# Reshaping a minibinder against Pantoea ferrous iron transporter A

The starting design was a helical minibinder of 84 residues, modelled with its first two helices lying against ferrous iron transporter A from Pantoea.

Target sequence: MLIKPGSQWRITGFRSDLSELFRRKLLSLGFVPGAVIDIVRFAPLGDPAEVRLSHSSYALRKAELAMLRLEAVDGGEQA

Starting binder: SMAEEIELYFRLLPKLFSTFGASEEEVREMYEAFVNYYGPESLPLALRIFDRRLRRVEHRLNPEARRELEEFRRLLEEGIRRAQ

Backbone model:
């Protein structure tokens, strides 16, 4: 599934090869299974992305986003 | 505009470094991607924007994020000198 600006995703888990340090960092910020994130925008270079979780905004690179297992919350864009 | 794009980039960079950090190699790679995309002639504008954004957040940066941002700044300055 393509991750687009304005899209909303539920975290279902983490990739199995995620380092323990990085996993703990994500968990401590609230990026946990079940949490919903909003993809606000990508910087024009394509990296990093601005991601909203709860009431906070974070910057994640595509490499960091790739460590999350995601499912779309509301199917997609209007067709 | 290019200025608005660079503004966004430097608004996000401190957030990224404060949360996830970046190795010295990663900081250099990000700088190289930046200059490849915007061109070396953008660097004086980029440095002005960088310094304005840094002033807004420097009081709450952890030491590692500060070092990473200072490294990016050093690369901007070096790039400006090399373009002259």
């Amino acid at each position: 599934m393509l991750i687009k600006p304005g899209s909303q995703w539920r975290i279902t888990g983490f990739r199995s090869d995620l380092s323990e340090l990085f996993r703990r960092k994500l968990l401590s910020l609230g990026f946990v299974p079940g949490a919903v994130i909003d993809i606000v925008r990508f910087a024009p270079l394509g990296d990093p992305a601005e991601v909203r979780l709860s009431h906070s905004s974070y910057a994640l690179r595509k490499a960091e986003l790739a460590m999350l297992r995601l499912e779309a919350v509301d199917g997609g864009e209007q067709a | 505009s290019m200025a608005e794009e660079i503004e966004l980039y430097f608004r996000l960079l401190p957030k990224l470094f404060s949360t996830f950090g970046a190795s010295e190699e990663e900081v250099r790679e990000m700088y190289e991607a930046f200059v490849n995309y915007y061109g070396p002639e953008s660097l004086p504008l980029a440095l002005r924007i960088f310094d304005r954004r840094l002033r807004r957040v420097e009081h709450r940066l952890n030491p590692e994020a500060r070092r990473e941002l200072e490294e990016f700044r050093r690369l901007l300055e070096e790039g400006i000198r090399r373009a002259q």

Helix 1 supplied most of the interface. Near its beginning, binder Glu5 and Tyr9 rested on the target loop carrying Pro44, Leu45 and Pro48. Binder Leu8 lay against target Arg41, and binder Arg11, also close to that arginine, paired with target Glu50. Binder Leu12 and Leu16 covered the strand surface around target Ala59, while binder Phe20 reached the target helix bearing Phe22, Lys25 and Leu26. From helix 2, Glu26 paired with target Arg61 and Tyr37 leaned on target Leu45.

Every structure and binding outcome here was computed, and none was measured. Each round made one or more replacements in the parent sequence, meaning the best binder up to that point.

## 1. Leu12Met

Binder Leu12 sat among target Pro48, Glu50 and Ala59. In the prediction, the Leu12Met variant seemed to bind less strongly than the parent sequence, and it was dropped. It could not be placed reliably on the target. Methionine is also hydrophobic, so the site may have preferred leucine's compact, branched shape.

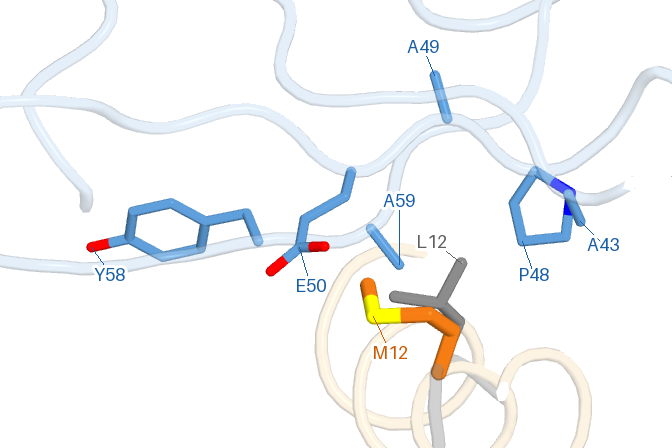
Leu12Met overlaid on the earlier pose, with the old side chain gray, the new one orange, and target residues including Pro48, Glu50 and Ala59 blue. Each close-up shows one of several predicted models, with close polar atoms joined by dashes; the text goes by what most predictions agree on, which may be fewer bonds.

## 2. Ala33Phe

The next change was Ala33Phe, at a helix 2 position that only grazed target Leu45. The binder's predicted hold became far looser, and alanine stayed. No dependable binding arrangement emerged. A phenyl ring may have crowded the interface or the binder's own helices, but the sparse original contact did not settle the cause.

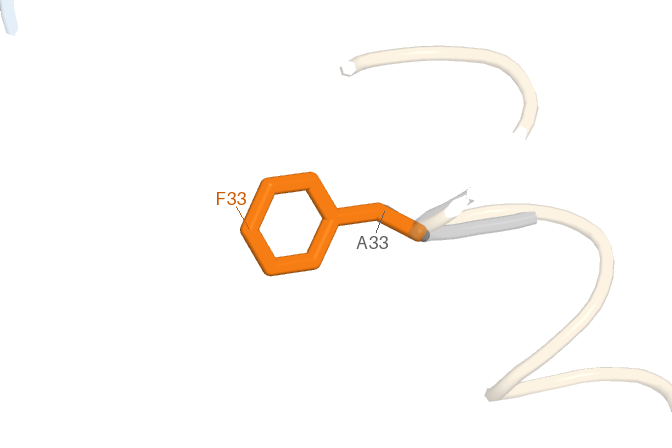
Ala33Phe overlaid on the earlier pose, with no target residue near enough to be drawn.

## 3. Leu16Tyr

This round looked at Leu16Tyr, where the leucine had rested against target Ala59 and Arg61. The prediction was reduced binding, so the parent sequence stood. The variant's position was uncertain; plausibly a longer, rigid ring with a polar tip fitted poorly against the target strand.

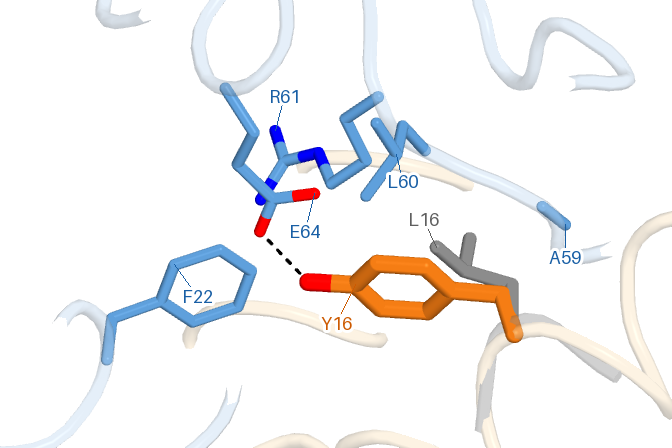
Leu16Tyr with target Phe22, Ala59, Leu60, Arg61 and Glu64.

## 4. Glu26Asp

The binder was changed by Glu26Asp, shortening the side chain that formed a salt bridge with target Arg61. Predicted binding was impaired, and glutamate was retained. The model gave no trustworthy placement. Since aspartate keeps the charge but lacks one methylene, lost reach was the likely explanation.

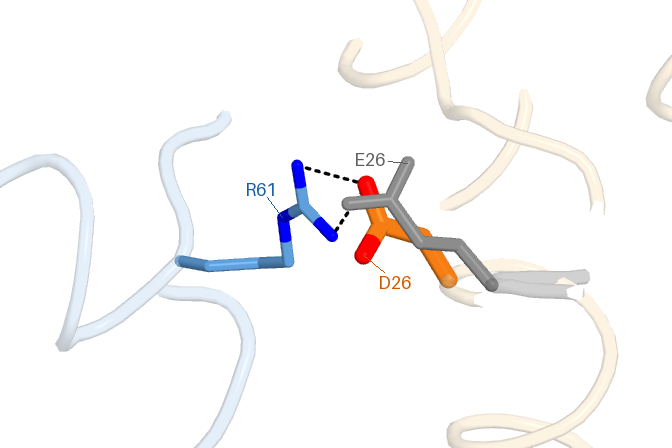
Glu26Asp beside target Arg61.

## 5. Met30Phe

Binder Met30 made only glancing contact with target Arg61. As a result of Met30Phe, computed affinity decreased sharply, and the replacement was discarded. Its contacts could not be read with confidence, though a stiff, nonpolar ring may have been awkward beside this charged part of the target.

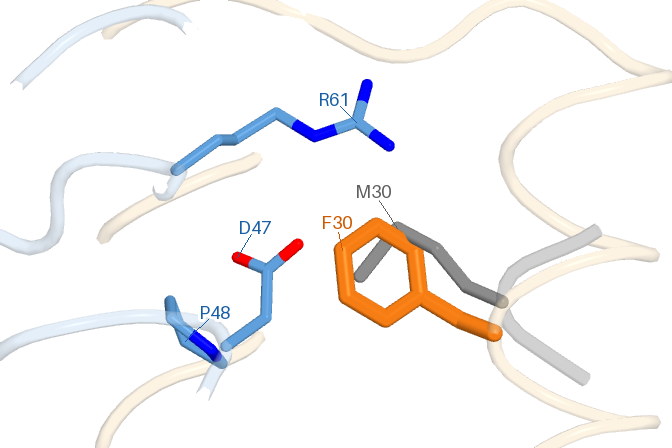
Met30Phe with target Asp47, Pro48 and Arg61.

## 6. Leu12Phe

Leu12Phe put an aromatic ring where leucine had met target Pro48, Glu50 and Ala59. With it, the modelled complex seemed much more loosely bound, and Leu12 remained. The variant found no convincing seat. Taken with methionine, this suggested that hydrophobicity alone was insufficient here and that extra bulk was costly.

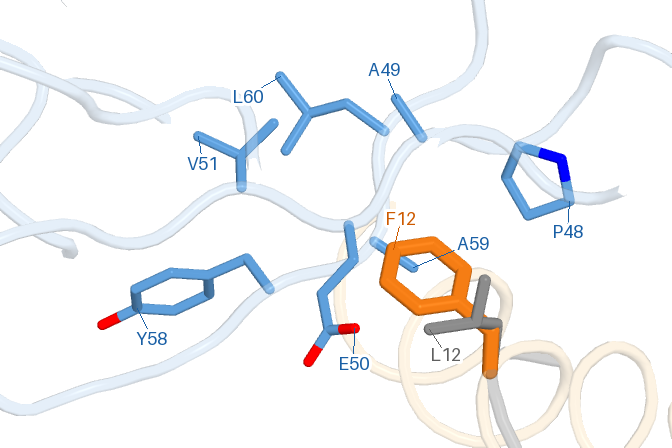
Leu12Phe superimposed on the earlier pose, with target residues including Pro48, Glu50 and Ala59.

## 7. Glu5Asp, Tyr37Phe and Tyr38Phe

Binder Glu5 lay on target Pro44, binder Tyr37 lay on target Leu45, and binder Tyr38 brushed both. The variant combining Glu5Asp, Tyr37Phe and Tyr38Phe was predicted to bind far less strongly than the parent sequence and was set aside. Its placement was unresolved, and the effect of shortening the acid could not be separated from that of removing the hydroxyls.

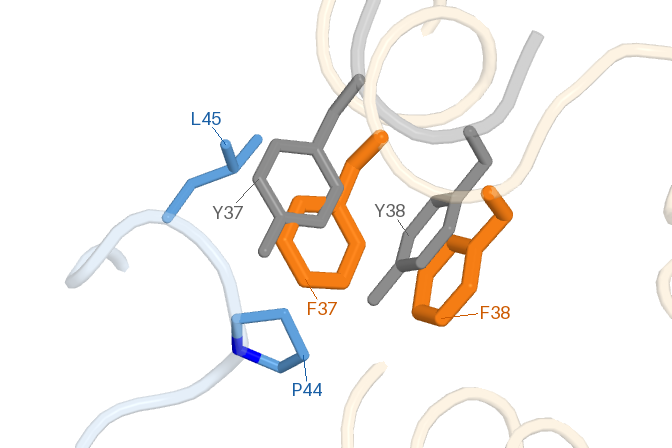
Tyr37Phe and Tyr38Phe with target Pro44 and Leu45.

## 8. Glu5Gly, Thr19Gln and Tyr37Leu

The changes were Glu5Gly, Thr19Gln and Tyr37Leu. Binder Glu5 and Tyr37 had touched target Pro44 and Leu45, respectively, and binder Thr19 had a backbone hydrogen bond with target Lys25. The computed hold was far looser, so none was kept. No reliable complex was obtained. Glycine may have destabilized helix 1, but any of the three could have contributed.

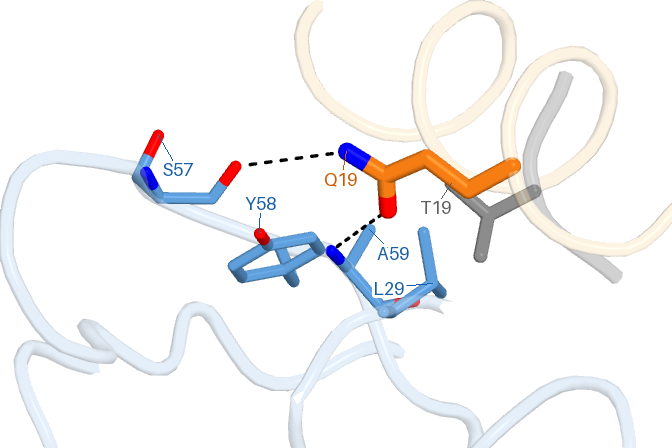
Thr19Gln with target Leu29, Ser57, Tyr58 and Ala59.

## 9. Tyr37Lys

This round examined Tyr37Lys alone, replacing the ring that leaned on target Leu45. The prediction was greatly enhanced binding, and the variant became the parent sequence. Binder Lys37 lay against both Pro44 and Leu45 of the target, and binder Leu8 gained contact with that same proline. The lysine formed no salt bridge with the target, so its slender, flexible hydrocarbon stem may simply have let the loop settle more closely against the binder.

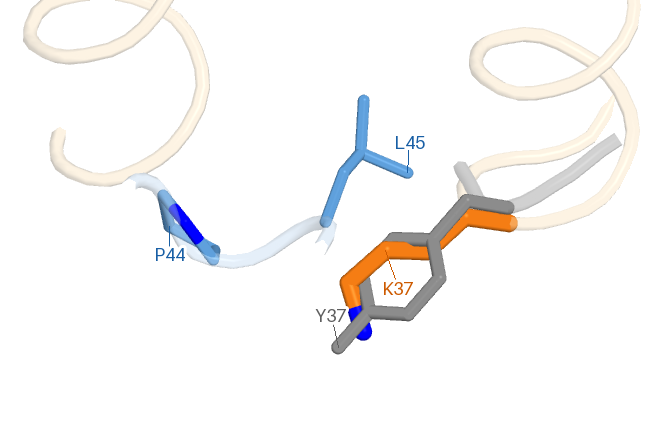
Tyr37Lys beside target Pro44 and Leu45.

## 10. Leu12His, Glu26Arg and Phe34Tyr

The binder was changed by Leu12His, Glu26Arg and Phe34Tyr. Its Leu12 had contacted target Ala43, Pro48, Glu50 and Ala59, its Glu26 had paired with target Arg61, and its Phe34 had rested on target Leu45. Predicted binding suffered, and the set was rejected.

The binder adopted a different pose, in which His12 skimmed target Ser28, Arg26 lay against target Val36, and Tyr34 had no consistent partner. Burying a polar ring and facing an arginine with another positive charge could each have disfavored the original site.

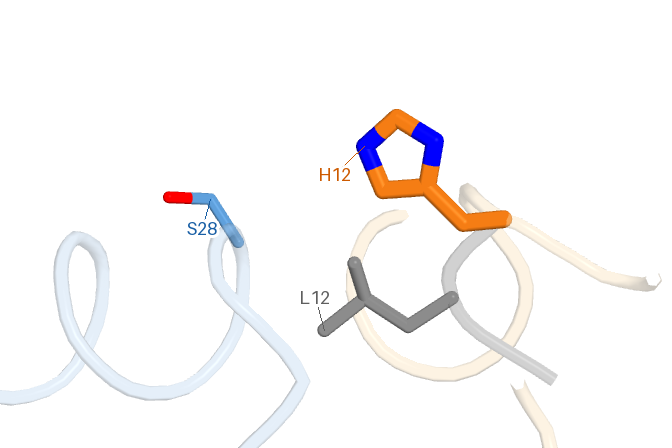
Leu12His near target Ser28, with the old binder overlaid on the new pose.

## 11. Lys15Met, Leu16Arg and Lys37His

Binder Lys15 lightly touched target Ser57 and Ala59; binder Leu16 covered target Pro48, Ala59, Leu60 and Arg61; and binder Lys37 met target Pro44 and Leu45. As a result of Lys15Met, Leu16Arg and Lys37His, predicted affinity fell steeply, leaving the parent sequence unchanged. The model could not settle on a pose. Introducing a positive charge at a packed position near target Arg61 was a reasonable suspect, though it was not tested alone.

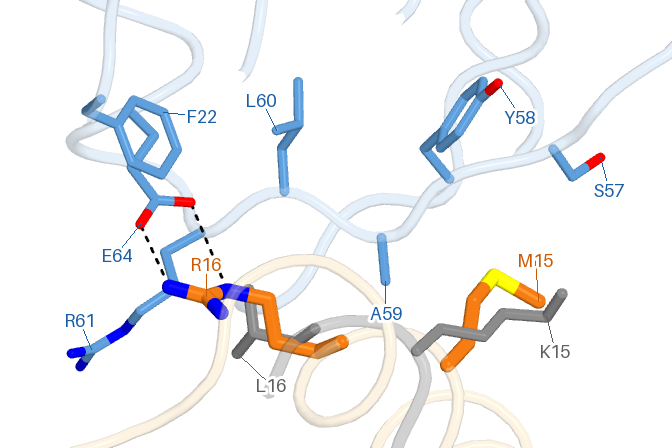
Leu16Arg and Lys15Met with target residues including Ser57, Ala59, Leu60 and Arg61.

## 12. Tyr9Arg

Binder Tyr9 lay across target Leu45 and Pro48. With Tyr9Arg, the computed complex seemed far more loosely bound, and tyrosine was kept. No new contacts could be assigned securely. These nonpolar loop residues probably suited a broad aromatic face better than a charged guanidinium group.

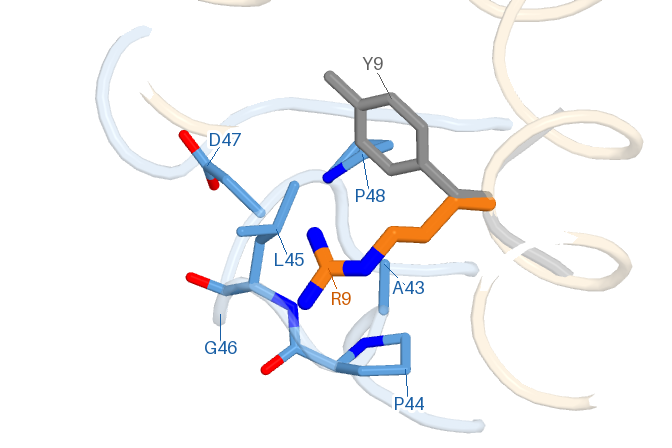
Tyr9Arg overlaid on the earlier pose, beside the target loop from Ala43 to Pro48.

## 13. Leu12Trp

Leu12Trp placed the largest side chain where leucine nestled among target Ala43, Pro48, Glu50 and Ala59. The variant seemed, in the model, to bind much less strongly than the parent sequence and was dropped. It had no well-defined docking position. The indole was probably too large, in keeping with a site selective for shape.

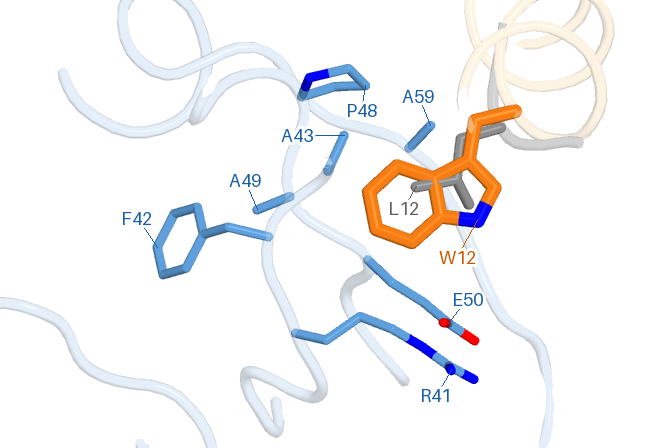
Leu12Trp with target residues including Ala43, Pro48, Glu50 and Ala59.

## 14. Lys37Tyr, Glu41Asp and Leu61Val

The changes were Lys37Tyr, against target Pro44 and Leu45, together with Glu41Asp and Leu61Val, at binder positions without persistent target contacts. The predicted hold was much looser, and the parent sequence stood.

Binder Tyr37 still touched both loop residues, and binder Asp41 and Val61 stayed out of the interface, but binder Leu8 lost target Pro44. That mirrored round 9 and suggested that lysine helped partly through neighbouring packing, although the other replacements could also have mattered.

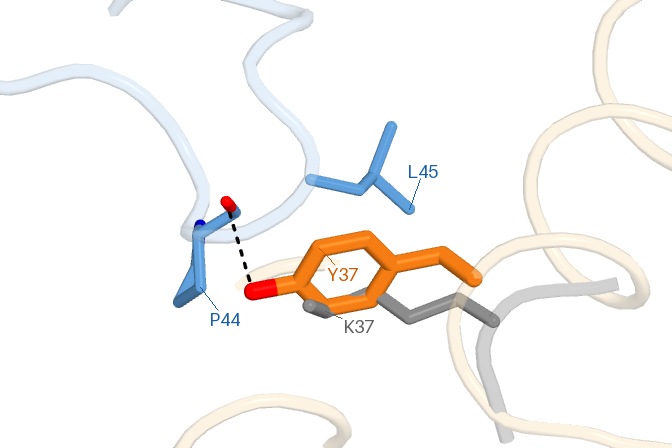
Lys37Tyr beside target Pro44 and Leu45.

## 15. Phe20Asn

This round looked at Phe20Asn, at the end of helix 1, where the ring then contacted target Leu26, Leu60 and Glu64. The prediction was strongly enhanced binding, and this became the parent sequence. Binder Asn20 rested on target Phe22 and hydrogen-bonded to target Glu64. A small amide may have suited this boundary between nonpolar and charged surface by giving the carboxylate a partner.

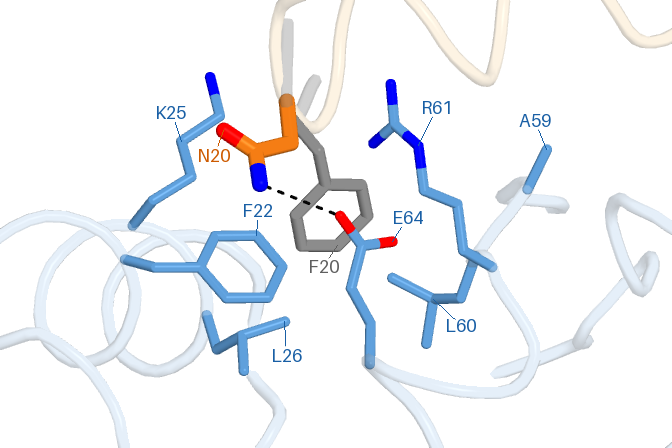
Phe20Asn with target residues including Phe22, Leu26, Leu60 and Glu64.

## 16. Pro14Met, Asn20Phe and Met30Arg

The binder was changed by Pro14Met, Asn20Phe and Met30Arg. Its Pro14 and Met30 had no lasting target contacts, while its Asn20 engaged target Phe22 and Glu64. What followed was enhanced predicted binding, and all three were carried forward.

Binder Arg30 formed a salt bridge with target Asp47, despite lying near target Arg61. The restored Phe20 nestled among target Phe22, Lys25, Leu26, Leu29 and Leu60. Binder Met14 stayed off the target, though removing a proline may have steadied helix 1. Elsewhere, binder Tyr9 gained target Pro44 and binder Phe34 lost target Leu45. No single replacement could be credited, and given round 15, phenylalanine either fitted better in this setting or was carried by its companions.

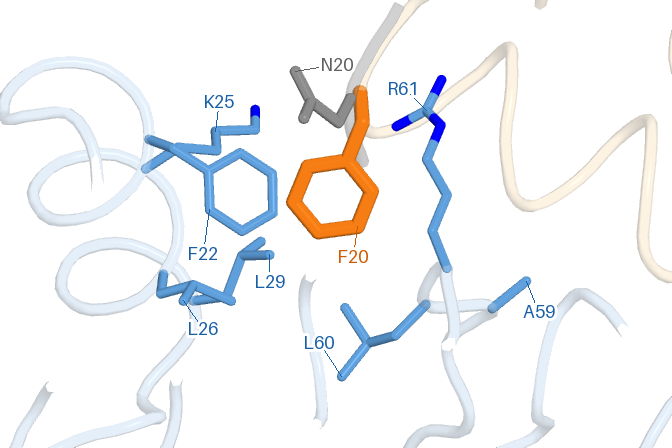
Asn20Phe with target residues including Phe22, Lys25, Leu26, Leu29 and Leu60.

## 17. Leu16Trp, Gly21His and Ala22Gln

Binder Leu16 lay over target Pro48, Ala59, Leu60 and Arg61. In the following binder loop, Gly21 made a backbone hydrogen bond to that arginine and Ala22 grazed it. As a result of Leu16Trp, Gly21His and Ala22Gln, computed affinity decreased greatly, and the parent sequence was retained.

Binder Trp16 kept the leucine's partners except target Leu60, but neither loop residue held a steady contact. The salt bridges from binder Glu26 to target Arg61 and from binder Arg30 to target Asp47 also disappeared. Added bulk, or loss of glycine's backbone freedom, may have displaced helix 2.

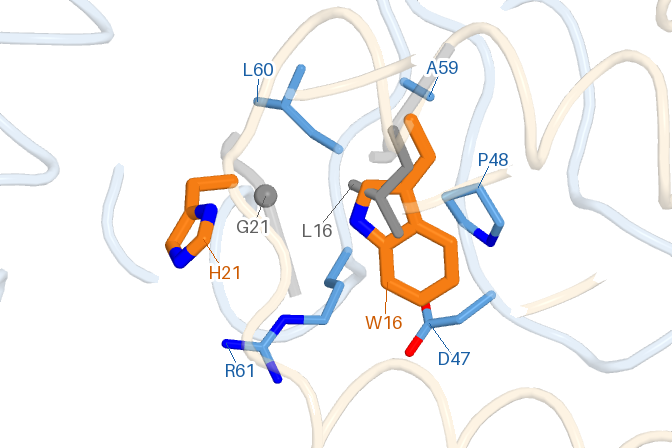
Leu16Trp and Gly21His with target Asp47, Pro48, Ala59, Leu60 and Arg61.

## The resulting design and the target's preferences

The best design came from round 16 and differed from the start by Pro14Met, Met30Arg and Tyr37Lys. It was predicted to bind far better than the starting design, with a confidently modelled interface.

Final binder: SMAEEIELYFRLLMKLFSTFGASEEEVRERYEAFVNKYGPESLPLALRIFDRRLRRVEHRLNPEARRELEEFRRLLEEGIRRAQ

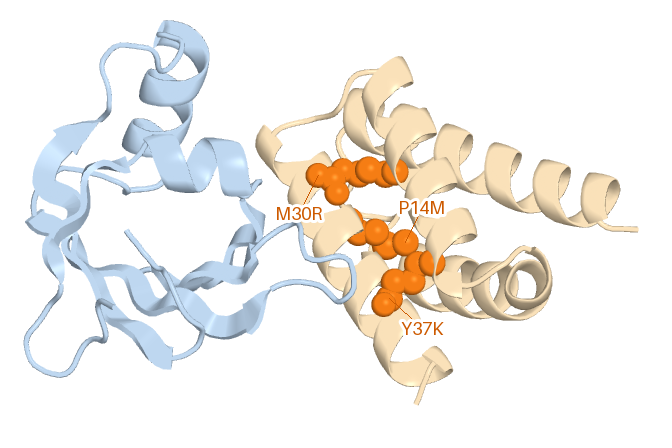
The whole final complex, with the target pale blue, the binder pale orange, and side chains that differ from the start as orange spheres.

The predictions favored a helix laying compact leucines on the target's strands and adjoining loop: binder Leu12 against target Ala43 and Glu50, and binder Leu16 against target Pro48 and Ala59 through Arg61. Around target Pro44 and Leu45, they favored an aromatic residue at binder position 9 and a slender lysine at 37, with binder Glu5 and Leu8 completing the packing. Binder position 20 had two workable options, depending on context: asparagine bonding to target Glu64, or phenylalanine against the target helix.

Polar contacts bordered this packing in the favored model. Target Arg61 was held by binder Glu26 and a backbone hydrogen bond with binder Gly21. Binder Arg11, Lys15 and Arg30 met target Glu50, Ser57 and Asp47, respectively, though their individual contributions were not isolated.

The predictions disfavored methionine at binder position 12, aromatic bulk at 12, 16, 30 and 33, arginine at 9, and a shorter acid at 26. Overall, they favored side chains sized closely to the target surface, flanked by charges long enough to reach their partners.